Redesigning a Three-Helix Minibinder Against a DinB-Like Domain, Step by Step

The surface covered by this binder lies on a DinB-like domain-containing protein from Planctomycetota, and it is built mostly from helices. One stretch, F40 to Q59, offers a greasy, partly aromatic strip: F40, M48, Y51, F52 and I55, with the polar or charged Q41, E44 and H45 at one end. A second stretch, G175 to E199, is more mixed. It carries small residues such as G175, A189 and G190, and a row of positive charges at R183, R197 and R198. Acidic E162 and E176 sit nearby, and W206 adds an aromatic edge from a loop. A binder must therefore bury apolar side chains in some places and answer charges in others.

Everything that follows, structures and outcomes alike, was computed; nothing was measured in a laboratory.

Target sequence: MEGVRRAGARAAPAARRRGARRRLPEDVRRRGRSGYRDAFQDREHDAMIEYFRRILNDQFDASLCTLGACVEACPEPHWEGTIGRRPFWQVAYHTLFYVDLYLSLDEASYEPRPWHRQGDQNLDLDAAPGPPHSKDVVRRYVAHCSDKVAKTIVVETPDSLERDSGFPWYRMSRGEHHLTSVRHVQHHAGQLCAYLRREVGLGVDWYGKASD

The binder is a minibinder of 70 residues folded as three helices. Helix 1 and the long helix 2 supply most of the contacts, a serine-rich loop joins them, and a short helix 3 closes the chain.

Starting binder sequence: MTDDELFDEYYEGWQKDIDNLFRLMRSSSSSSGNAAVRRSLRELLARMDQYFWEMMNLYDDDDDFFSRRS

Predicted structure:
Amino acid sequence: MEGVRRAGARAAPAARRRGARRRLPEDVRRRGRSGYRDAFQDREHDAMIEYFRRILNDQFDASLCTLGACVEACPEPHWEGTIGRRPFWQVAYHTLFYVDLYLSLDEASYEPRPWHRQGDQNLDLDAAPGPPHSKDVVRRYVAHCSDKVAKTIVVETPDSLERDSGFPWYRMSRGEHHLTSVRHVQHHAGQLCAYLRREVGLGVDWYGKASD
Amino acid sequence: MTDDELFDEYYEGWQKDIDNLFRLMRSSSSSSGNAAVRRSLRELLARMDQYFWEMMNLYDDDDDFFSRRS
Repeated sequence: MEGVRRAGARAAPAARRRGARRRLPEDVRRRGRSGYRDAFQDREHDAMIEYFRRILNDQFDASLCTLGACVEACPEPHWEGTIGRRPFWQVAYHTLFYVDLYLSLDEASYEPRPWHRQGDQNLDLDAAPGPPHSKDVVRRYVAHCSDKVAKTIVVETPDSLERDSGFPWYRMSRGEHHLTSVRHVQHHAGQLCAYLRREVGLGVDWYGKASD
Repeated sequence: MTDDELFDEYYEGWQKDIDNLFRLMRSSSSSSGNAAVRRSLRELLARMDQYFWEMMNLYDDDDDFFSRRS
């Protein structure tokens, strides 16, 4: 899977320009003034937000790369193999669907992929899954999600990260929601990897990271 | 241990880590505050990575699984 590290496209600098008018270093040397202190505090806060965005982007990329590796490694006879009570392909698809949905500004702005069928995302036990999506479709969905992560995270600001997630069943900020989404990908990628280990005897290379 | 039990074991810890991280981020206005944010985020990521590896290893040494597959 060449190019699984498309998170490198996160070099879009537009979000890093917000503080330019507030960065007058000589002004920072004089303390006590409200505007002076506000500009200094804004610069420190922006540096922390840049770090947070980089970590989010790297973690989404790593977890999606792992999920993508599981998709590529899964042999054809196991594509519909059961994880819990749902097939392998649908666990992968469900994960990608919610990455795609939750990277949108809100539910109303979400644009489903052309391949999406209602219910494909549903892991609830009461309905049989529809026909499997091909490995090629799921591969393209991984690529779509990776691209959307890079485009979305790079433009997040302190204000946008503090706003409501945009999804009424998640009462949290958008920043908190992004971390929850990374955790969701990690969880399902773990299930996919465990399935391949257990049922196929395959070890998929793992690129999850703990920071120093 | 099941997948669900492992998830439940980590869930409250994750929520506490996320809450603490954002509390620190909201109050950060200094380099020492930023350092605290970095440490908090690294600890959260380490717990997420630990969870993933434990999920992987639930079946790593499971002769019972291979007996059922054989």

Each step below altered one or more binder residues in the parent, meaning the best design so far.

The first step was M55L. M55, on helix 2, packed against the target's G190 and Q191. With this change, the binder was predicted to grip the target worse, and the parent was kept. L55 still packed on G190 and Q191, although the binder's pose shifted. Both side chains are apolar and similar in size, so the contacts do not explain the drop.

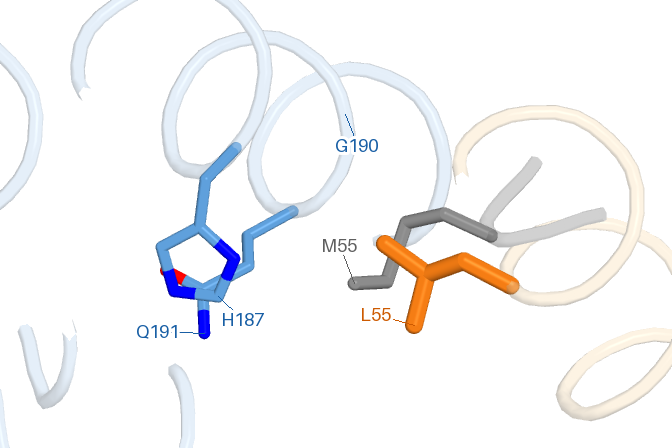
Close-up of M55L, with the old side chain in gray, the new one in orange and target residues H187, G190 and Q191 in blue. These views use one predicted model apiece and draw its polar contacts as dashes; a bond that most other predictions lack is treated as absent in the text.

The second step combined F22M, S30T, F52Y and D60A. On helix 1, F22 packed on F52, G175, E176 and L179 of the target. S30, in the loop, only brushed E44. On helix 2, F52 packed on G190 and W206, while D60 formed a salt bridge with R197. The model put binding far below the parent's, so the parent stood. M22 kept G175 and E176 but lost F52 and L179, and A60 had no steady contact, though D64 now packed on R197. T30 and Y52 stayed close to their old surroundings. Losing the aromatic ring at 22 may have hurt, but four changes made together cannot be separated.

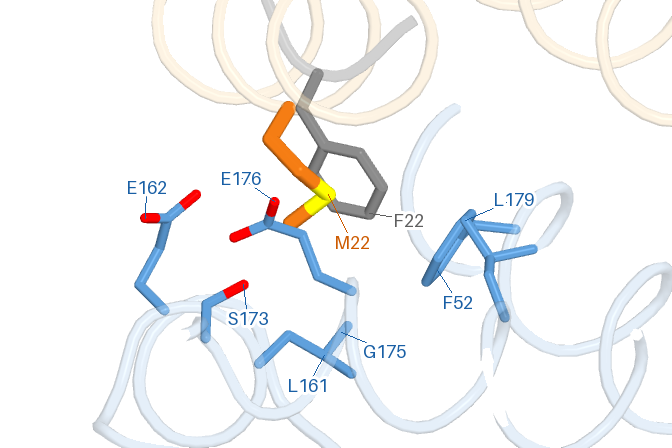
Close-up of F22M, with target residues F52, G175, E176 and L179 among those drawn.

Next came F7Y, on helix 1, where F7 made only slight contact with H187. Predicted affinity held, roughly level with the parent's, and the change was not carried forward. Y7 packed on P13 and H187 and formed a hydrogen bond to R183, in a shifted pose. The hydroxyl probably made that bond possible, yet the extra contacts brought no predicted gain.

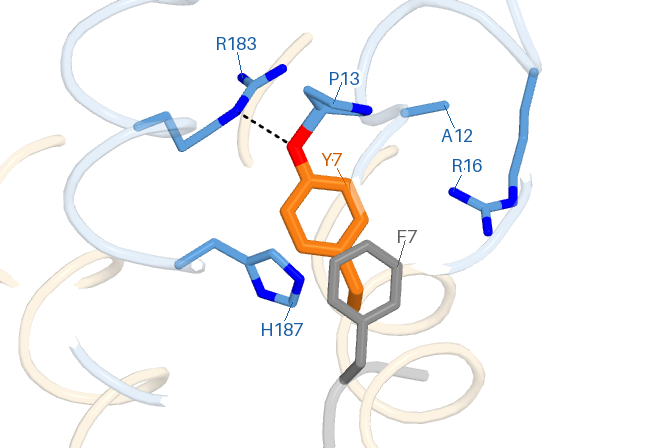
Close-up of F7Y, with target residues P13, R183 and H187 among those drawn.

The fourth step joined L21E, Y59L, F65M and R69T. L21 lightly touched the target's F52 and L179 from helix 1. Y59, on helix 2, packed on A194 and R198, and F65, on helix 3, packed on R198. R69 had no steady contact. For this variant, binding was expected to be much weaker than the parent's, which therefore remained in place. The model could not place the variant reliably on the target, so no new contacts can be read. One plausible contributor is the negative charge that L21E put near apolar F52 and L179, but the step does not isolate it.

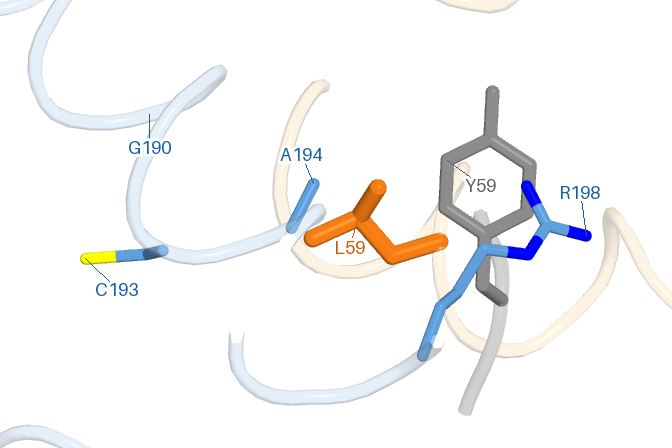
Close-up of Y59L, with target residues G190, C193, A194 and R198 drawn.

M48R was made alone. M48 sits on helix 2 and packed on V182 and R183. The change was predicted to be strongly unfavorable to binding, and the parent was retained. Again the model settled on no dependable placement. The likely reason is charge: an arginine here would bring a second positive group up to R183, where methionine had offered a neutral, apolar surface.

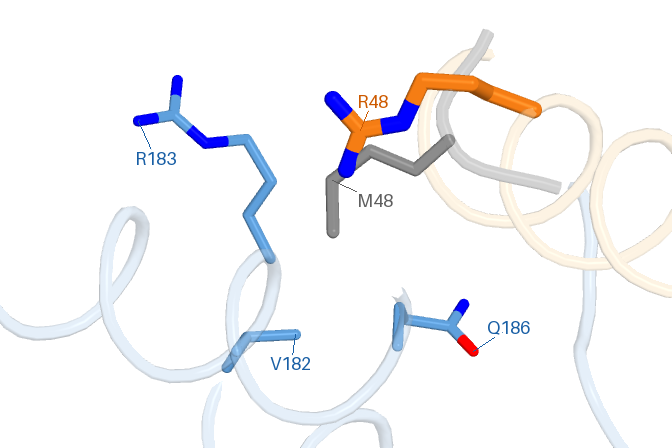
Close-up of M48R, laid onto the earlier design's pose, with target residues V182, R183 and Q186 drawn.

The same position changed again in a set of four: Y11L, R42S, M48Y and D60S. Y11 touched R183 only lightly, and R42 did the same with Y51. M48 packed on V182 and R183, and D60 held its salt bridge with R197. The prediction was a neutral change, and the parent stayed. Y48 kept its packing and added a hydrogen bond to the backbone of L179. S60 lost the salt bridge, but N57 now formed a hydrogen bond to R197 and F52 packed on T66. L11 and S42 touched the target as lightly as before. The new polar contacts may have offset the lost charge pair.

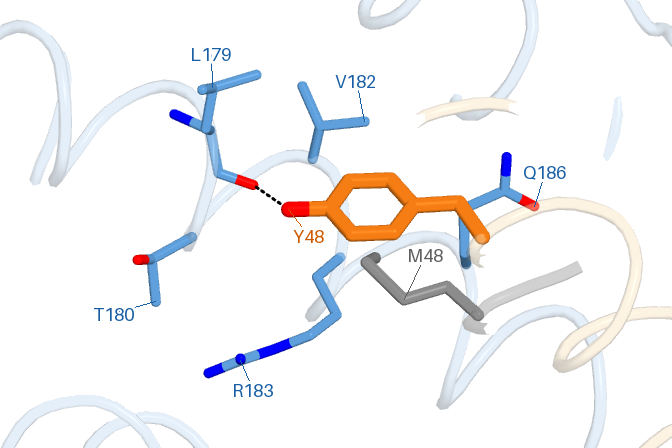
Close-up of M48Y, with target residues L179, V182, R183 and Q186 among those drawn.

The seventh step brought together R26L, Y51H, M55E and R69H. R26, near the end of helix 1, packed on E162 and formed a salt bridge with it. Y51 packed on H187 and hydrogen-bonded to it, M55 packed on G190 and Q191, and R69 had no steady contact. Binding to the target dropped sharply, per the model, and the parent was left unchanged. L26 still packed on E162 but could not pair with its charge. E55 lost Q191, H51 kept both contacts with H187, and H69 reached nothing steadily. F7 gained packing on R183 and H184, and the backbone of D19 gained a hydrogen bond to E176, while F22 lost L179. Losing the positive charge opposite E162 is a reasonable suspect, though not an isolated one.

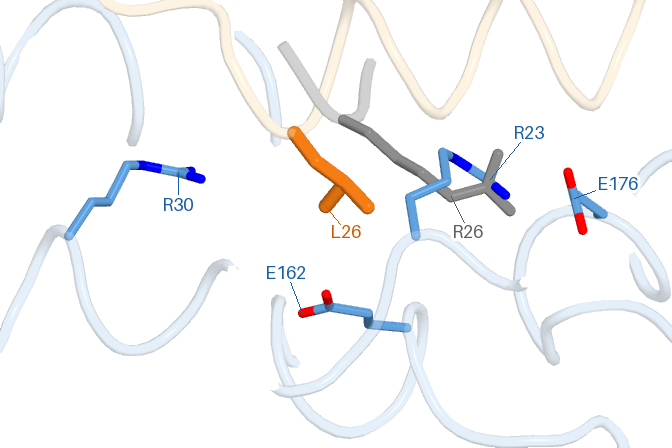
Close-up of R26L, with target residues E162 and E176 among those drawn.

Position 26 was altered once more alongside three others: Q15L, R26K, S31A and R38M. Q15 formed a hydrogen bond to R183, and R26 had its packing and salt bridge with E162. S31, at the start of helix 2, grazed E44, and R38 packed on Y51 with its like charge close to R54. The model predicted a large setback, so none of the four was adopted. L15 and K26 had no steady contact, A31 still grazed E44, and M38 still packed on Y51. F52 gained T66, and N57 gained a hydrogen bond to R197. Leucine cannot replace the side-chain hydrogen bond of Q15, which may account for part of the loss; the lysine kept its charge but not its partner.

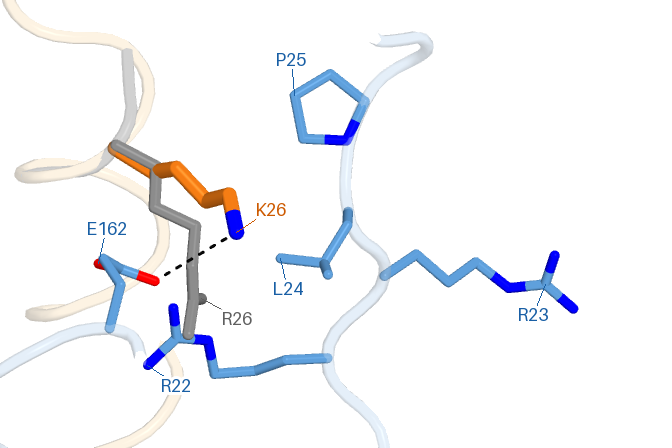
Close-up of R26K, with the old binder laid onto the new pose and target residue E162 among those drawn.

The ninth step made L41R, L45M, Y59F and R69N together. On helix 2, L41 packed on Y51 and I55, L45 on Q59, and Y59 on A194 and R198. R69 was without a steady contact. In the parent, this set was predicted to be very unfavorable to binding, and the parent held its place. No trustworthy pose emerged. L41R would put a charge against apolar I55, a likely cost, but the other three changes cannot be cleared.

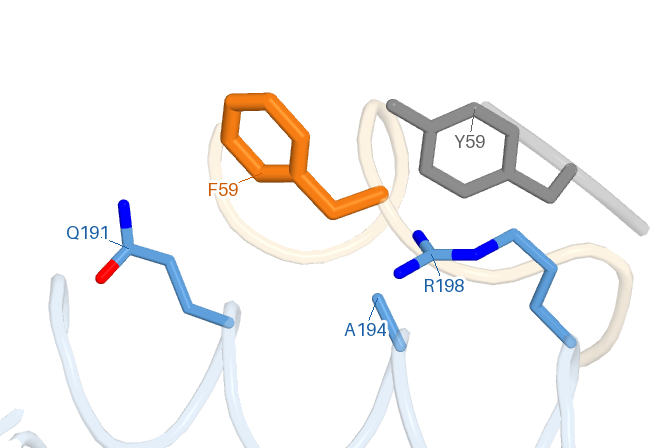
Close-up of Y59F, laid onto the earlier design's pose, with target residues Q191, A194 and R198 drawn.

S31P was made alone, at the first turn of helix 2, where S31 had only light contact with E44. Binding was expected to be stronger than the parent's, so this variant became the new parent. P31 packed on both F40 and E44, and the pose shifted. Proline's larger apolar surface probably suited F40 better than the small, polar serine did.

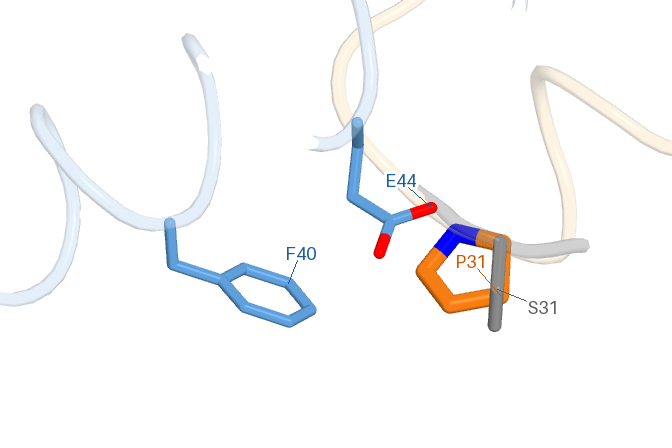
Close-up of S31P, with target residues F40 and E44 drawn.

M25F followed, on helix 1. M25 packed on the target's M48 and F52. With the change, the binder was predicted to grip the target far worse, and the S31P parent was kept. F25 packed on M48 and I49 but no longer on F52, and the backbone hydrogen bond from S28 to H45 disappeared. F7 gained H187, and R38 gained M48. The bulkier aromatic ring may have fitted poorly where a flexible methionine had been.

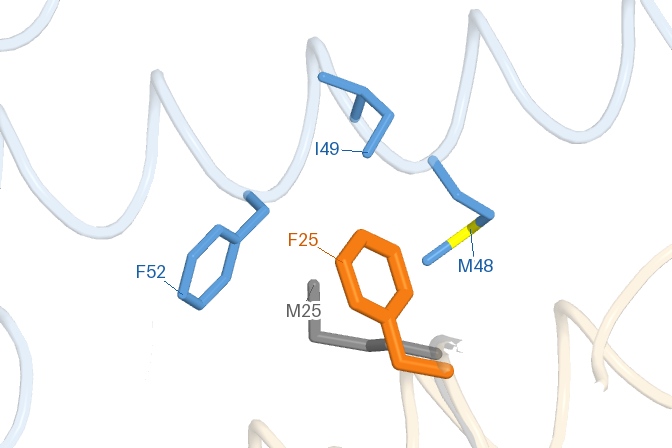
Close-up of M25F, with target residues M48, I49 and F52 drawn.

M48I returned to a position already seen. In this parent, M48 packed on V182, R183 and Q186. Predicted affinity held about steady, and the parent was not replaced. I48 kept R183 and Q186 but lost V182, while F7 gained packing on H187. Isoleucine is also neutral and apolar, which may be why it was tolerated.

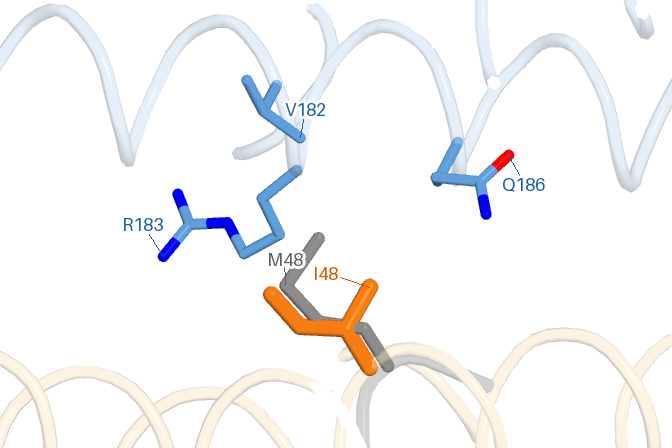
Close-up of M48I, with target residues V182, R183 and Q186 drawn.

The thirteenth step grouped D3E, S29G, R42E and F65Y. D3 lightly touched Q191 from helix 1, S29 packed on Q41 from the loop, and R42 brushed Y51. F65 had no steady contact in this parent. The prediction was an improvement, and all four changes were carried forward into a new parent. E3 formed a hydrogen bond to Q191, perhaps helped by its longer side chain. G29 now only skimmed F40, Q41, E44 and H45. Nearby, S28 and the backbone of M25 each gained a hydrogen bond to H45, while M25 lost its packing on M48. E42 and Y65 made no more contact than before. The gain belongs to the set, not to any one member.

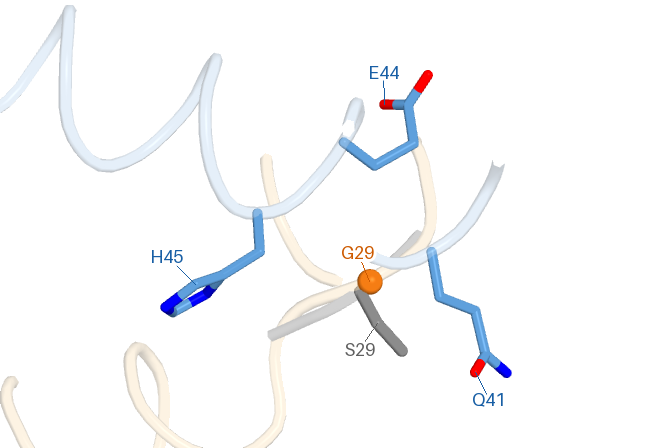
Close-up of S29G, with target residues Q41, E44 and H45 drawn.

I18S, S28T, S30H and V37W were then made together. I18 packed on E176, S28 hydrogen-bonded to H45, S30 grazed E44, and V37 packed on M48. Binding was modelled as much weaker than the parent's, which stayed as it was. The model gave no reliable pose. V37W would place a far larger side chain against M48, and crowding there is one possible cause among four changes.

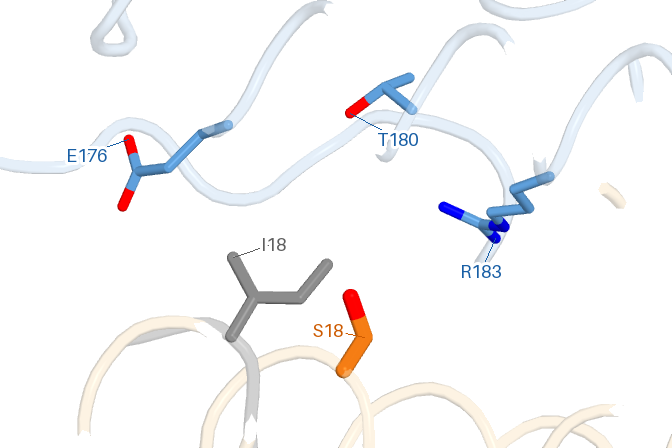
Close-up of I18S, with target residues E176, T180 and R183 drawn.

F66M was a lone change on helix 3, where F66 packed on R198. It was predicted to be inconsequential for binding, and the parent was retained. M66 had no steady contact with the target. The lost packing therefore seems to have mattered little, perhaps because this position contributes only modestly.

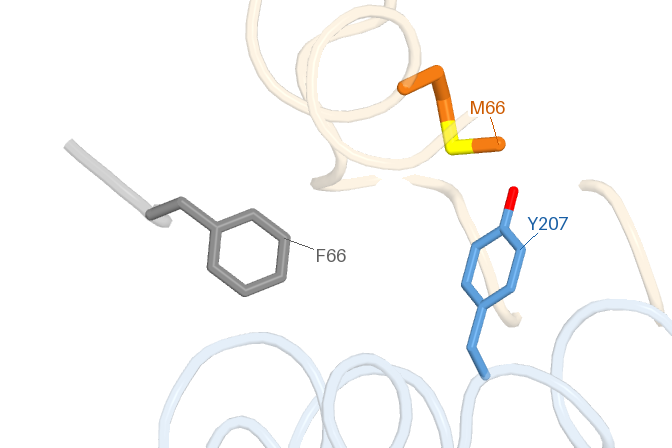
Close-up of F66M, with the old binder laid onto the new pose and target residue Y207 drawn.

R69Y, also alone, lay near the end of helix 3. R69 packed on E199, formed a salt bridge with it and hydrogen-bonded to its backbone. Binding held roughly steady, per the model, and the parent did not change. Y69 made no steady contact. Tyrosine cannot supply the positive charge, yet the loss carried no clear predicted penalty, and the contacts do not show why.

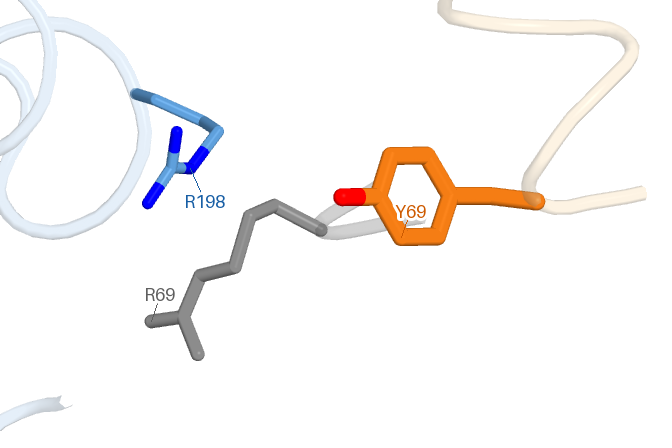
Close-up of R69Y, with the old binder laid onto the new pose and target residue R198 drawn.

The last step combined F7L, Y11D, L45E and R68Y. F7 lightly touched H187, Y11 packed on R183, L45 packed on I55 and Q59, and R68 had no steady contact. The model predicted a severe loss of affinity, and the parent was kept. D11 formed a salt bridge with R183, and E45 kept its packing and added a hydrogen bond to Q59. L7 only brushed R5 and H187, and Y68 reached nothing steadily. W14 and I18 gained L179, and Y10 gained R183. Against that, Q15 lost its hydrogen bond to R183, M25 lost its backbone bond to H45, and M48 lost R183. A charge at 45 beside apolar I55 may have been costly, but the set does not prove it.

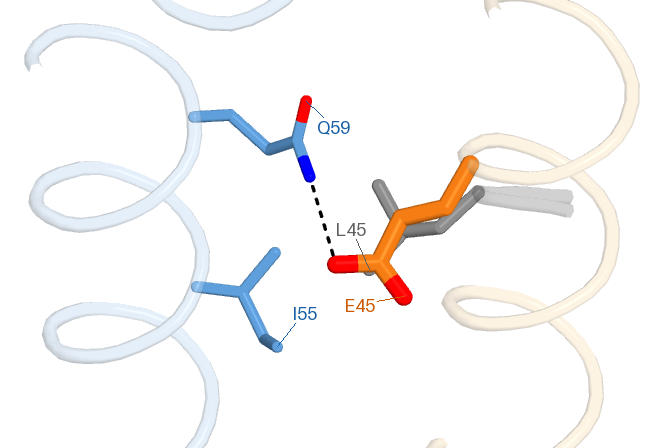
Close-up of L45E, with target residues I55 and Q59 drawn.

The best design overall was thus the one from the thirteenth step, predicted to bind better than the starting binder. It carries D3E, S29G, S31P, R42E and F65Y.

Final binder sequence: MTEDELFDEYYEGWQKDIDNLFRLMRSSGSPSGNAAVRRSLEELLARMDQYFWEMMNLYDDDDDYFSRRS

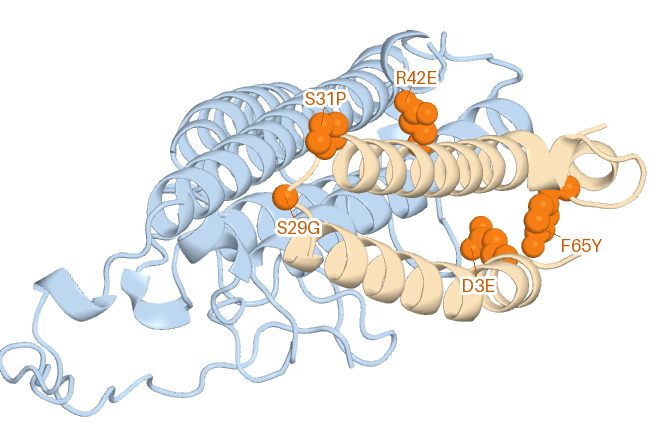
The whole final complex, with the target in pale blue, the binder in pale orange and the side chains that differ from the start as orange spheres.

What this target wants, as far as the predictions go, is an apolar core with polar contacts around it. Helix 2 carries much of that core: V37, L41 and L45 face the M48-to-Q59 strip, while M48, F52 and M55 face the second stretch. F22 and M25 add to it from helix 1. The clearest evidence is at binder position 48, where neutral side chains were tolerated (isoleucine alone, tyrosine within a set) but arginine beside R183 was not. Methionine was favored over leucine at 55 and over phenylalanine at 25. Charges at 21, 41 and 45 appeared only in sets that fell sharply, so avoiding them is sensible but unproven.

At the start of helix 2, the predictions favor proline at 31, against F40. Around the core, they favor keeping R26 opposite E162 and Q15 near R183, although both were tested only in sets. Glutamate at 3, within reach of Q191, came with a favorable set and deserves the same caution. Helix 3 looks more forgiving: F66 and R69 each lost their contacts singly without a clear predicted cost. D60 is less certain, since its salt bridge was lost in one set that held steady and in another that fell far. A final caution is that added contacts did not reliably bring a predicted gain, as F7Y showed.